Mutational analysis of a minibinder against a DUF736 protein

The target is a DUF736 domain-containing protein from Pseudomonadota. Its site is a largely hydrophobic patch of strands, bordered by charged residues and by loops.

Target sequence: MICGNFTTTDHGFSGEIRFFGKREQVVLLPIEGQDNEKAPHFRIVAADDERIEFGAAWRKTSKEKRDYISFKLNPVVAQPVYLRLFESETVAGEYELLAS

Starting binder sequence: NNSFYSAEELFIIFFPLMVQAAVFLDKVEKELEEGLDEESKEKYRRKIEKFLRTIDYLLRYIEDKENKRVLRYARRELKKLRRKL

The two are predicted to dock like this:
């Protein structure tokens, strides 16, 4: 299920996440100065207010050797939702947010 | 009984909850078409109840009419899925 679309920015990613016919504009902001290899690489925030944070994201490589961004949305019900952002195989520069 | 959460704090809960619900509904509907064992059905019923409780909590406090409509829609879809399990 594709639940969002993003494009690159100078410092990260910008796009939207979709649910139940609604669209929310979202930005991935880089986190710098981290020496911890497990620390997130991005904050997932509202496009219109960077103080509103929904989760964190990491650059990763799949078993099939495809680079992607792993989204971890803050847990509300039980466990966090994990989503993966891959570059589109058909439209260069477009990225698709996939439910795992 | 009054929420001390601001509109921003309620939205921070609302957004991930709705994404979780949408992903959950899509996943379970597909698995149900392929066949589910009873253990999986029980697990999903419990998760549906957690979703429904949290949605009902937000409906009491969220004032944004569009977000309330989304919550009610998600609630309806979760209840439909519950009936199939």
């Amino acid at each position: 299920m594709i639940c969002g679309n993003f494009t690159t920015t100078d410092h990260g990613f910008s796009g939207e996440i979709r649910f139940f016919g609604k669209r929310e504009q979202v930005v991935l902001l880089p986190i710098e100065g981290q020496d911890n290899e497990k620390a997130p690489h991005f904050r997932i925030v509202a496009a219109d207010d960077e103080r509103i944070e929904f989760g964190a994201a990491w650059r990763k490589t799949s078993k099939e050797k495809r680079d992607y961004i792993s989204f971890k949305l803050n847990p509300v019900v039980a466990q966090p939702v994990y989503l993966r952002l891959f570059e589109s195989e058909t439209v260069a520069g477009e990225y698709e947010l996939l439910a795992s | 009984n009054n929420s001390f959460y601001s509109a921003e704090e309620l939205f921070i809960i609302f957004f991930p909850l709705m994404v979780q619900a949408a992903v959950f509904l899509d996943k379970v509907e597909k698995e149900l078409e392929e066949g589910l064992d009873e253990e999986s059905k029980e697990k999903y019923r419990r998760k549906i109840e957690k979703f429904l409780r949290t949605i009902d909590y937000l409906l009491r406090y969220i004032e944004d009419k569009e977000n309330k409509r989304v919550l009610r829609y998600a609630r309806r879809e979760l209840k439909k899925l519950r009936r199939k399990l």

All structures and binding effects described here are computed predictions, not measurements.

The binder has 85 residues. Its first helix lies across target Phe19, Phe54 and Leu73, its second meets the target loop at Val77, and its third covers target Phe20 and Lys22. Each step applies mutations to the baseline, meaning the best binder design so far.

Step 1 makes I13V and F15W in helix 1. Binder Ile13 grazes target Val76, while binder Phe15 sits among target Ile17, Phe19, Glu24, Val26 and Phe54. With both installed, the binder is predicted to be far inferior. No reliable bound arrangement emerges, possibly because tryptophan is too large for the space around position 15.

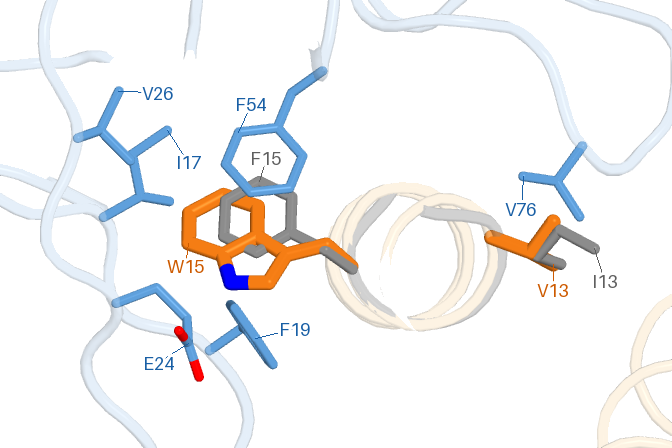
F15W and I13V near target Phe19, Phe54 and Val76, with old side chains gray, new ones orange and target residues blue. Here and below, any dashes link polar atoms that lie close in one sampled model; the text goes by what most predictions agree on, which may be fewer bonds.

Step 2 pairs V19M in helix 1 with T54I in helix 2. The valine rests on target Phe19 and Leu73, and the threonine brushes target Val76 and Val77. If these mutations are applied, predicted binding goes down sharply. The variant cannot be placed with confidence; the longer methionine may crowd the center of the interface.

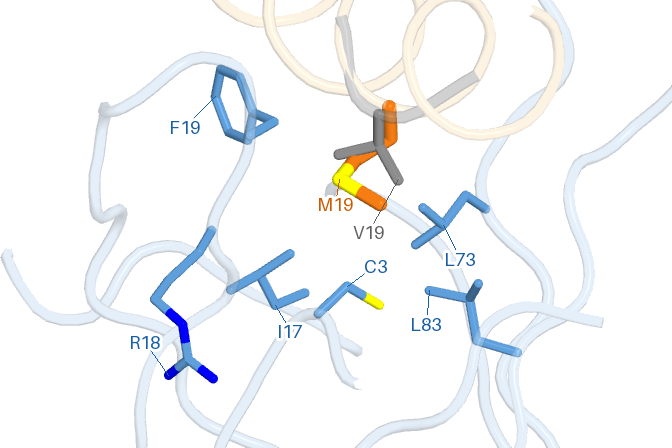
V19M beside target Ile17, Phe19, Leu73 and Leu83.

Step 3 combines F14A and A22G in helix 1 with K50T in helix 2, at residues touching target Phe19, Phe20 and Val77, respectively. The modelled effect is a much looser hold on the target. There is no dependable complex to inspect, but all three side chains shrink, so lost packing is a plausible cause.

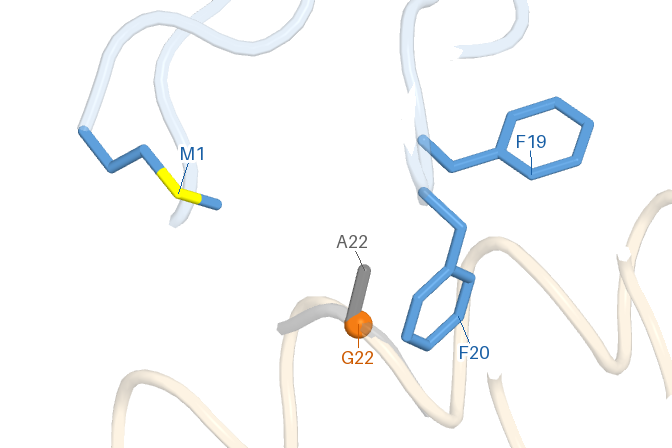
A22G beside target Met1, Phe19 and Phe20.

Step 4 introduces E8Y, V23L and V70Y. In helix 1, binder Glu8 forms a salt bridge with target Arg51, near target Asp49 and Ile52, and binder Val23 meets target Ala99. Val70, in helix 3, contacts target Phe19, Phe20 and Lys22. Predicted binding is down against the baseline. The binder's placement becomes uncertain, and any of the enlarged side chains could be responsible.

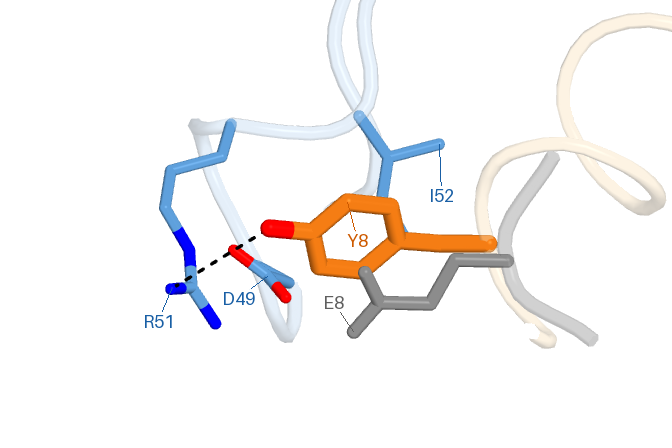
E8Y with target Asp49, Arg51 and Ile52.

Step 5 evaluates F15E and F51Y, replacing the ring between target Phe19 and Phe54 and a helix 2 ring against target Val77. The result is expected to be a much looser binder than the baseline. No convincing complex forms in the prediction, probably because burying a carboxylate among hydrophobic residues, next to target Glu24, is costly.

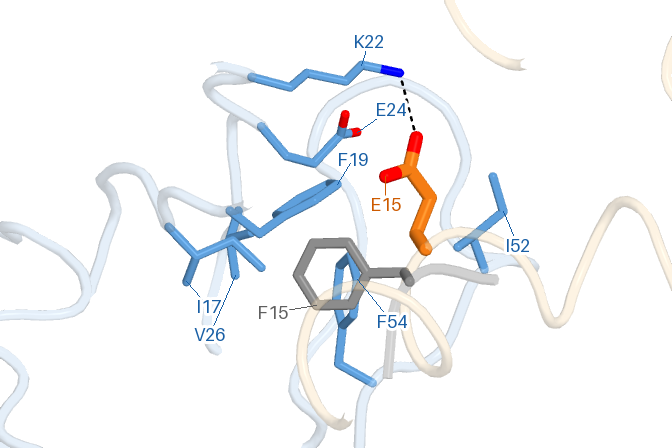
F15E among target Phe19, Glu24, Val26 and Phe54.

Step 6 makes A22G and E66L. The alanine lies against target Phe20, and the glutamate, in helix 3, only just reaches target Lys22. With these installed, the binder is predicted to be much poorer, and its position is unresolved. Glycine may both remove a close methyl contact and destabilize helix 1, although it is not tested alone.

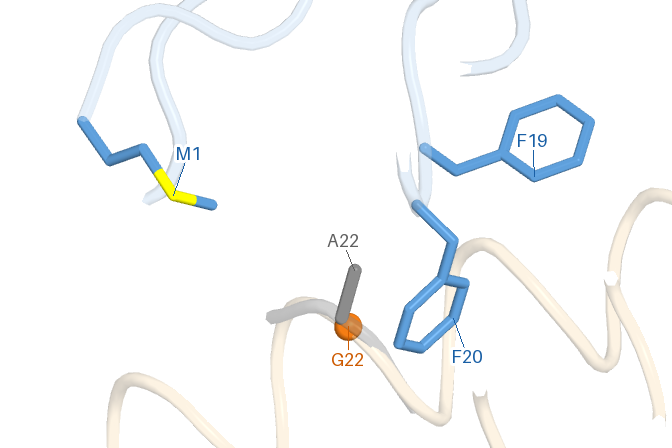
A22G with target Met1, Phe19 and Phe20.

Step 7 applies E8R and P16N to helix 1. Binder Glu8 pairs with target Arg51 but lies near the like-charged target Asp49, and binder Pro16 touches target Val76. Predicted binding goes up greatly, and this design becomes the baseline. Binder Arg8 forms a salt bridge with target Asp49 and lies along target Ile52 and Arg51, despite the latter's positive charge. Binder Asn16 hydrogen bonds to the backbone of target Phe54. Removing a proline probably also steadies the helix, but these contributions cannot be separated.

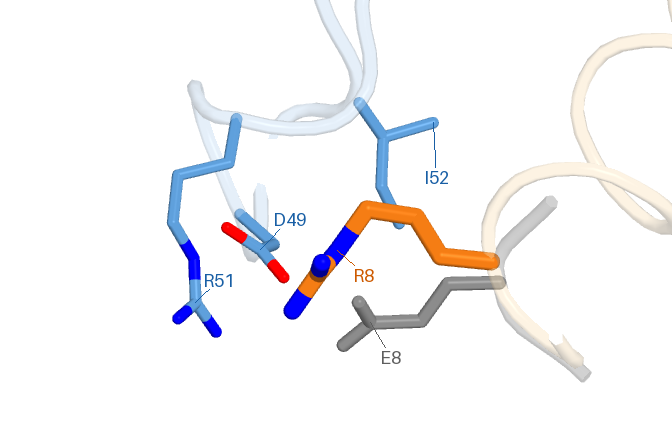
E8R beside target Asp49, Arg51 and Ile52.

Step 8 tests R8W and D26Y in helix 1, replacing the arginine paired with target Asp49 and an aspartate against target Met1. The computed hold is neither appreciably tighter nor looser, so the baseline stays. Binder Trp8 finds no stable partner, while binder Tyr26 still meets target Met1. The salt bridge therefore appears dispensable.

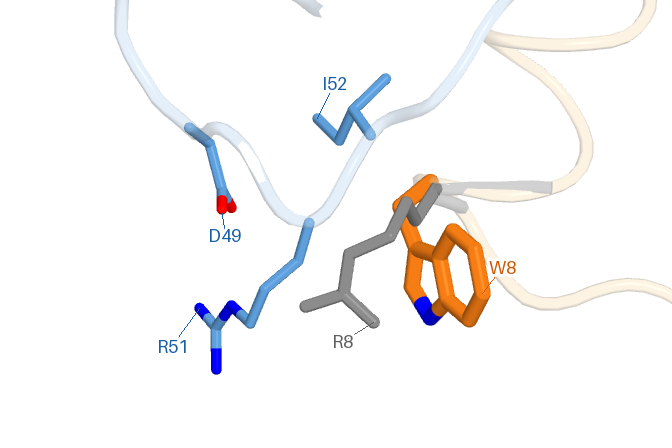
R8W near target Asp49, Arg51 and Ile52.

Step 9 brings together F14W, Q20F and F51T. Binder Phe14 contacts target Phe19, and binder Phe51 contacts target Val77. Binder Gln20 touches target Val81 and hydrogen bonds to the backbone of target Val77. Predicted binding is up against the baseline, and all three are carried forward. Binder Trp14 spans target Phe19, Lys22 and Glu24, binder Phe20 rests on target Ala78 and Val81, and binder Thr51 makes no lasting contact. Broader aromatic packing may outweigh the polar interactions lost, which include the salt bridge from binder Arg8 and a hydrogen bond from binder Asn67 to target Lys22.

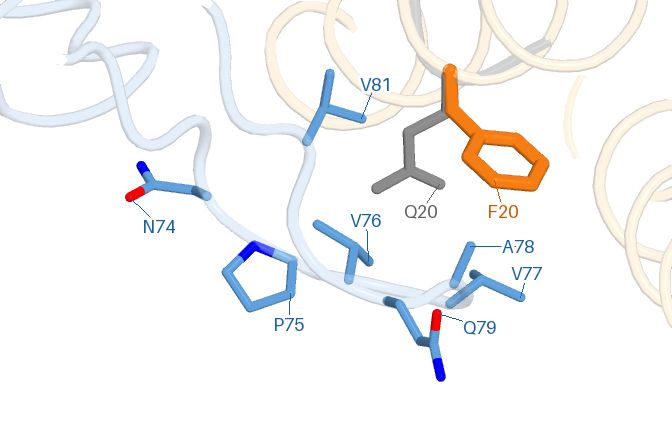
Q20F with target Val77, Ala78, Gln79 and Val81.

Step 10 evaluates R8D and K50F. The arginine lies along target Arg51 and Ile52, and the lysine touches target Val77 and hydrogen bonds to its backbone. The variant is predicted to bind more loosely than the baseline. Binder Asp8 sits near target Asp49, and binder Phe50 keeps the packing without the hydrogen bond. Charge repulsion or the missing bond could each explain the decline.

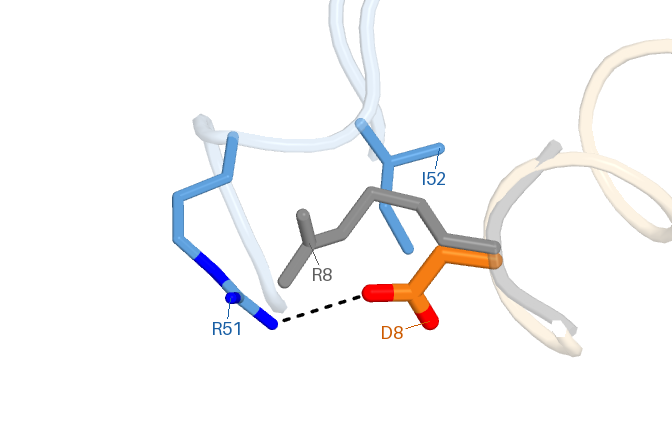
R8D beside target Arg51 and Ile52.

Step 11 makes I12H and A21Y in helix 1, where the isoleucine contacts target Ile52 and the alanine contacts target Phe20. With both installed, the binder is expected to be far inferior. No trustworthy bound structure results; tyrosine may not fit where alanine did, or histidine may suit its nonpolar neighbor poorly.

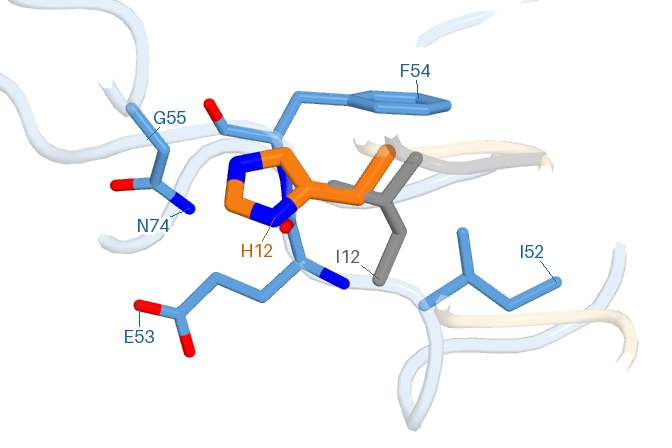
I12H, overlaid on the earlier design's pose, near target Ile52, Glu53 and Phe54.

Step 12 introduces I12T, I13N and L25V, at helix 1 residues touching target Ile52, Val76 and Phe20, respectively. If these are applied, predicted binding stays about flat, and they are not kept. All three contacts fade, but binder Asn16 gains packing with target Phe54, as does binder Glu77 with target Phe20, which may compensate.

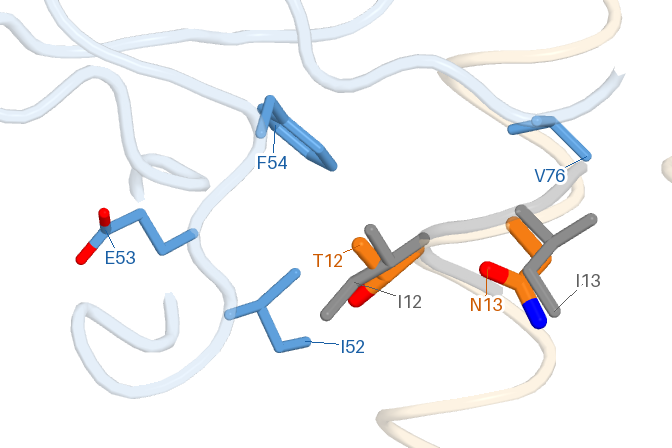
I12T and I13N with target Ile52, Phe54 and Val76.

Step 13 pairs F20Y with A22S. The binder's phenylalanine rests on target Ala78 and Val81, and its alanine on target Phe19 and Phe20. The modelled hold is essentially unchanged, as is the baseline. The tyrosine retains target Val81 and the serine retains both rings, suggesting that a hydroxyl is tolerated when size and shape are roughly preserved.

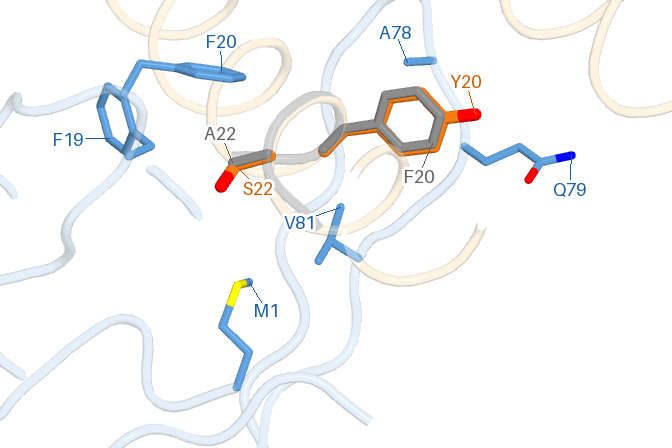
A22S and F20Y near target Phe19, Phe20, Ala78 and Val81.

Step 14 combines R8E, I13T and F20I. The arginine contacts target Arg51 and Ile52, the isoleucine target Val76, and the phenylalanine target Ala78 and Val81. Computed binding is far down against the baseline. Binder Glu8 regains its salt bridge to target Arg51 but again approaches target Asp49. Binder Thr13 keeps its contact, while binder Ile20 reaches only target Val81. The returning acid and the lost ring are both plausible causes.

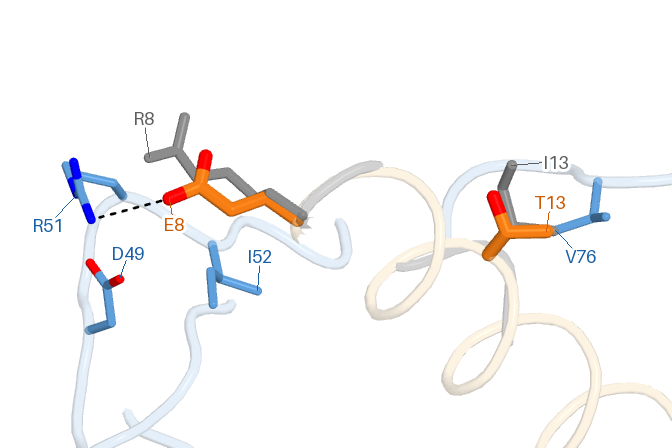
R8E and I13T with target Asp49, Arg51, Ile52 and Val76.

Step 15 evaluates F15D and A21K, replacing the ring in the hydrophobic center of the site and the alanine against target Phe20. The result is predicted to be a far looser binder, with no well-defined placement. As with glutamate, burying a charge at position 15 is a likely penalty, and the long lysine may add crowding.

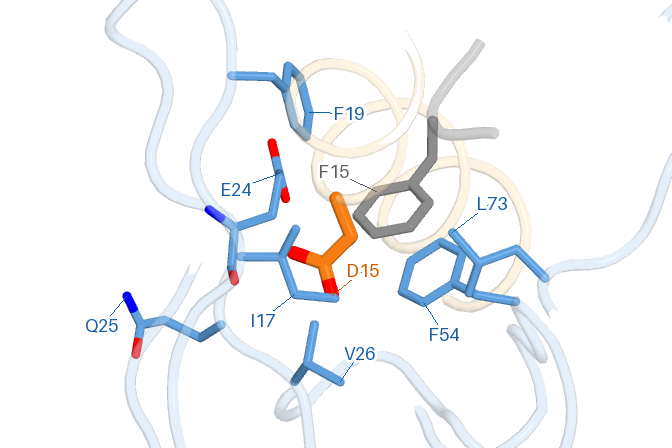
F15D, overlaid on the earlier design's pose, among target Ile17, Phe19, Glu24 and Phe54.

Step 16 makes F15M and N16V. Binder Phe15 occupies the patch around target Phe19, and binder Asn16 hydrogen bonds to the backbones of target Phe54 and Asn74. With both installed, the binder is predicted to be roughly equivalent, and the baseline stays. The methionine keeps target Phe19 and Phe54, the valine meets target Leu73 and Pro75, and binder Tyr5 reaches target Val76 and Val77. New nonpolar packing may offset the lost ring and hydrogen bonds.

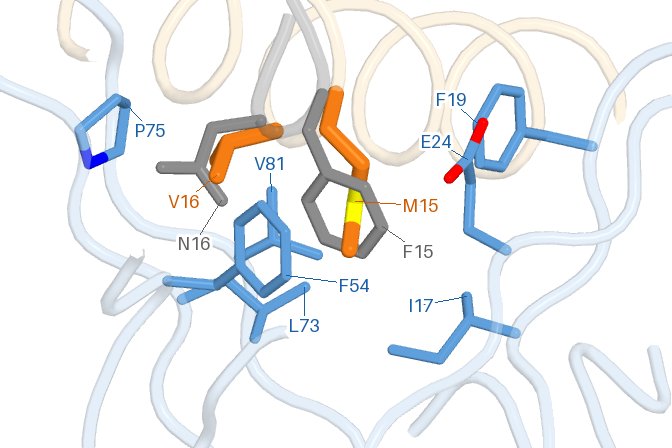
F15M and N16V with target Phe19, Phe54, Leu73 and Pro75.

Step 17 applies F11Y in helix 1 and K47M in helix 2. The phenylalanine lies on target Ile52 and Phe54, and the lysine hydrogen bonds to target Gln79. Predicted binding goes up, and both enter the baseline. Binder Tyr11 preserves the packing and adds a hydrogen bond to target Glu24, whereas binder Met47 only skims target Val77 and Ala78. The hydroxyl offers a reasonable explanation, though neither mutation is isolated.

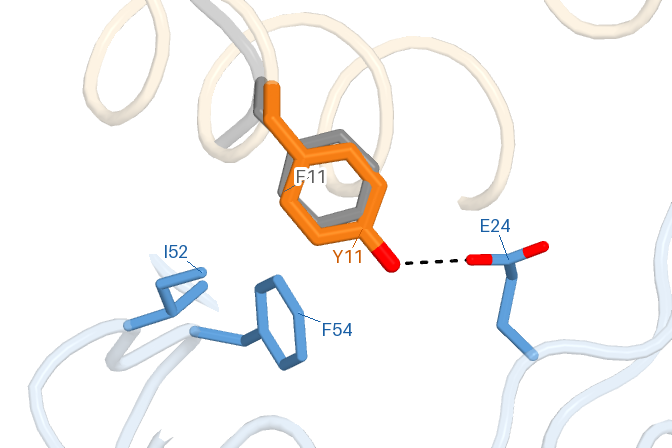
F11Y beside target Glu24, Ile52 and Phe54.

Step 18 tests N16W and E66D. The asparagine touches target Phe54 and hydrogen bonds to its backbone, and the glutamate lies against target Lys22. The predicted hold is much looser. Binder Trp16 contacts target Leu73, Pro75, Ala78 and Val81 and bonds to the backbone of target Gln79, while binder Asp66 scarcely reaches its partner. Binder Leu17 loses target Val76, and target Val77 loses its packing with binder Phe20 and its hydrogen bond from binder Lys50. The indole may gain its contacts by displacing its neighbors from this loop.

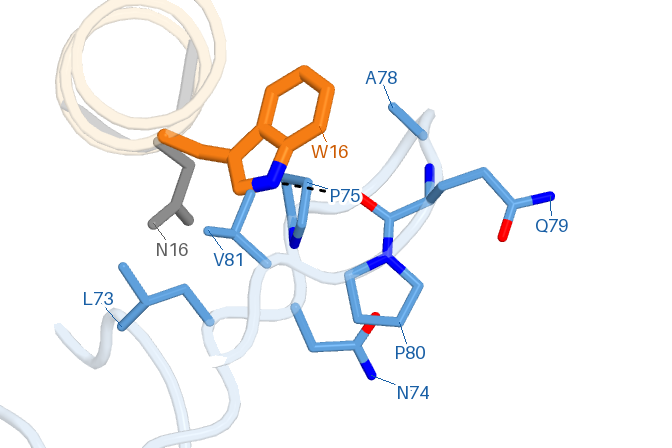
N16W among target Leu73, Pro75, Ala78, Gln79 and Val81.

The best design is that of step 17, carrying E8R, F11Y, F14W, P16N, Q20F, K47M and F51T. It is predicted to bind far better than the start, and its interface is modelled with confidence.

Final binder sequence: NNSFYSARELYIIWFNLMVFAAVFLDKVEKELEEGLDEESKEKYRRMIEKTLRTIDYLLRYIEDKENKRVLRYARRELKKLRRKL

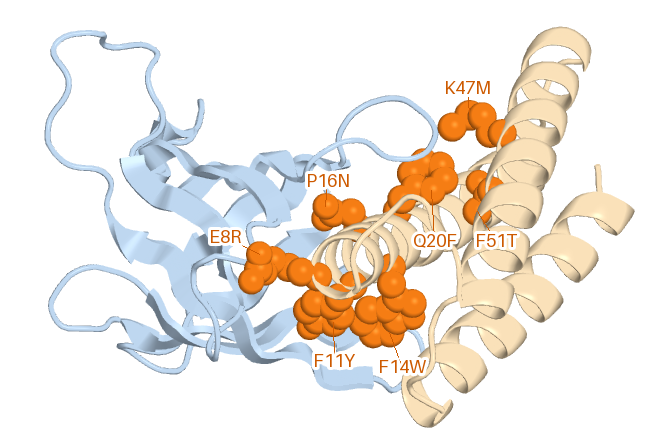
The final complex, with the target pale blue, the binder pale orange and side chains that differ from the start as orange spheres.

The predictions favor a hydrophobic face on helix 1, with binder Phe15, Met18 and Val19 gathered around target Phe19. Position 15 suits phenylalanine, with methionine tolerated alongside Val16. Aromatic residues are favored around this core: binder Tyr11 hydrogen bonding to target Glu24, binder Trp14 covering target Phe19 and Lys22, and phenylalanine or tyrosine at binder position 20 against target Val81. Position 16 suits a compact residue, such as asparagine bonded to the target backbone. Small residues at binder positions 21 and 22 appear to leave room for target Phe20, which binder Val70, Tyr73 and Ala74 help enclose, and binder Lys50 holds the backbone of target Val77.

Because the mutations come in groups, the cautions for single positions are inferences. On the binder, the predictions disfavor an acid at position 8, an acid or tryptophan at 15, proline or tryptophan at 16, longer side chains at 19 and 21, isoleucine at 20 and glycine at 22. They favor added bulk where it extends the packing at the edge of the site without dislodging neighboring residues.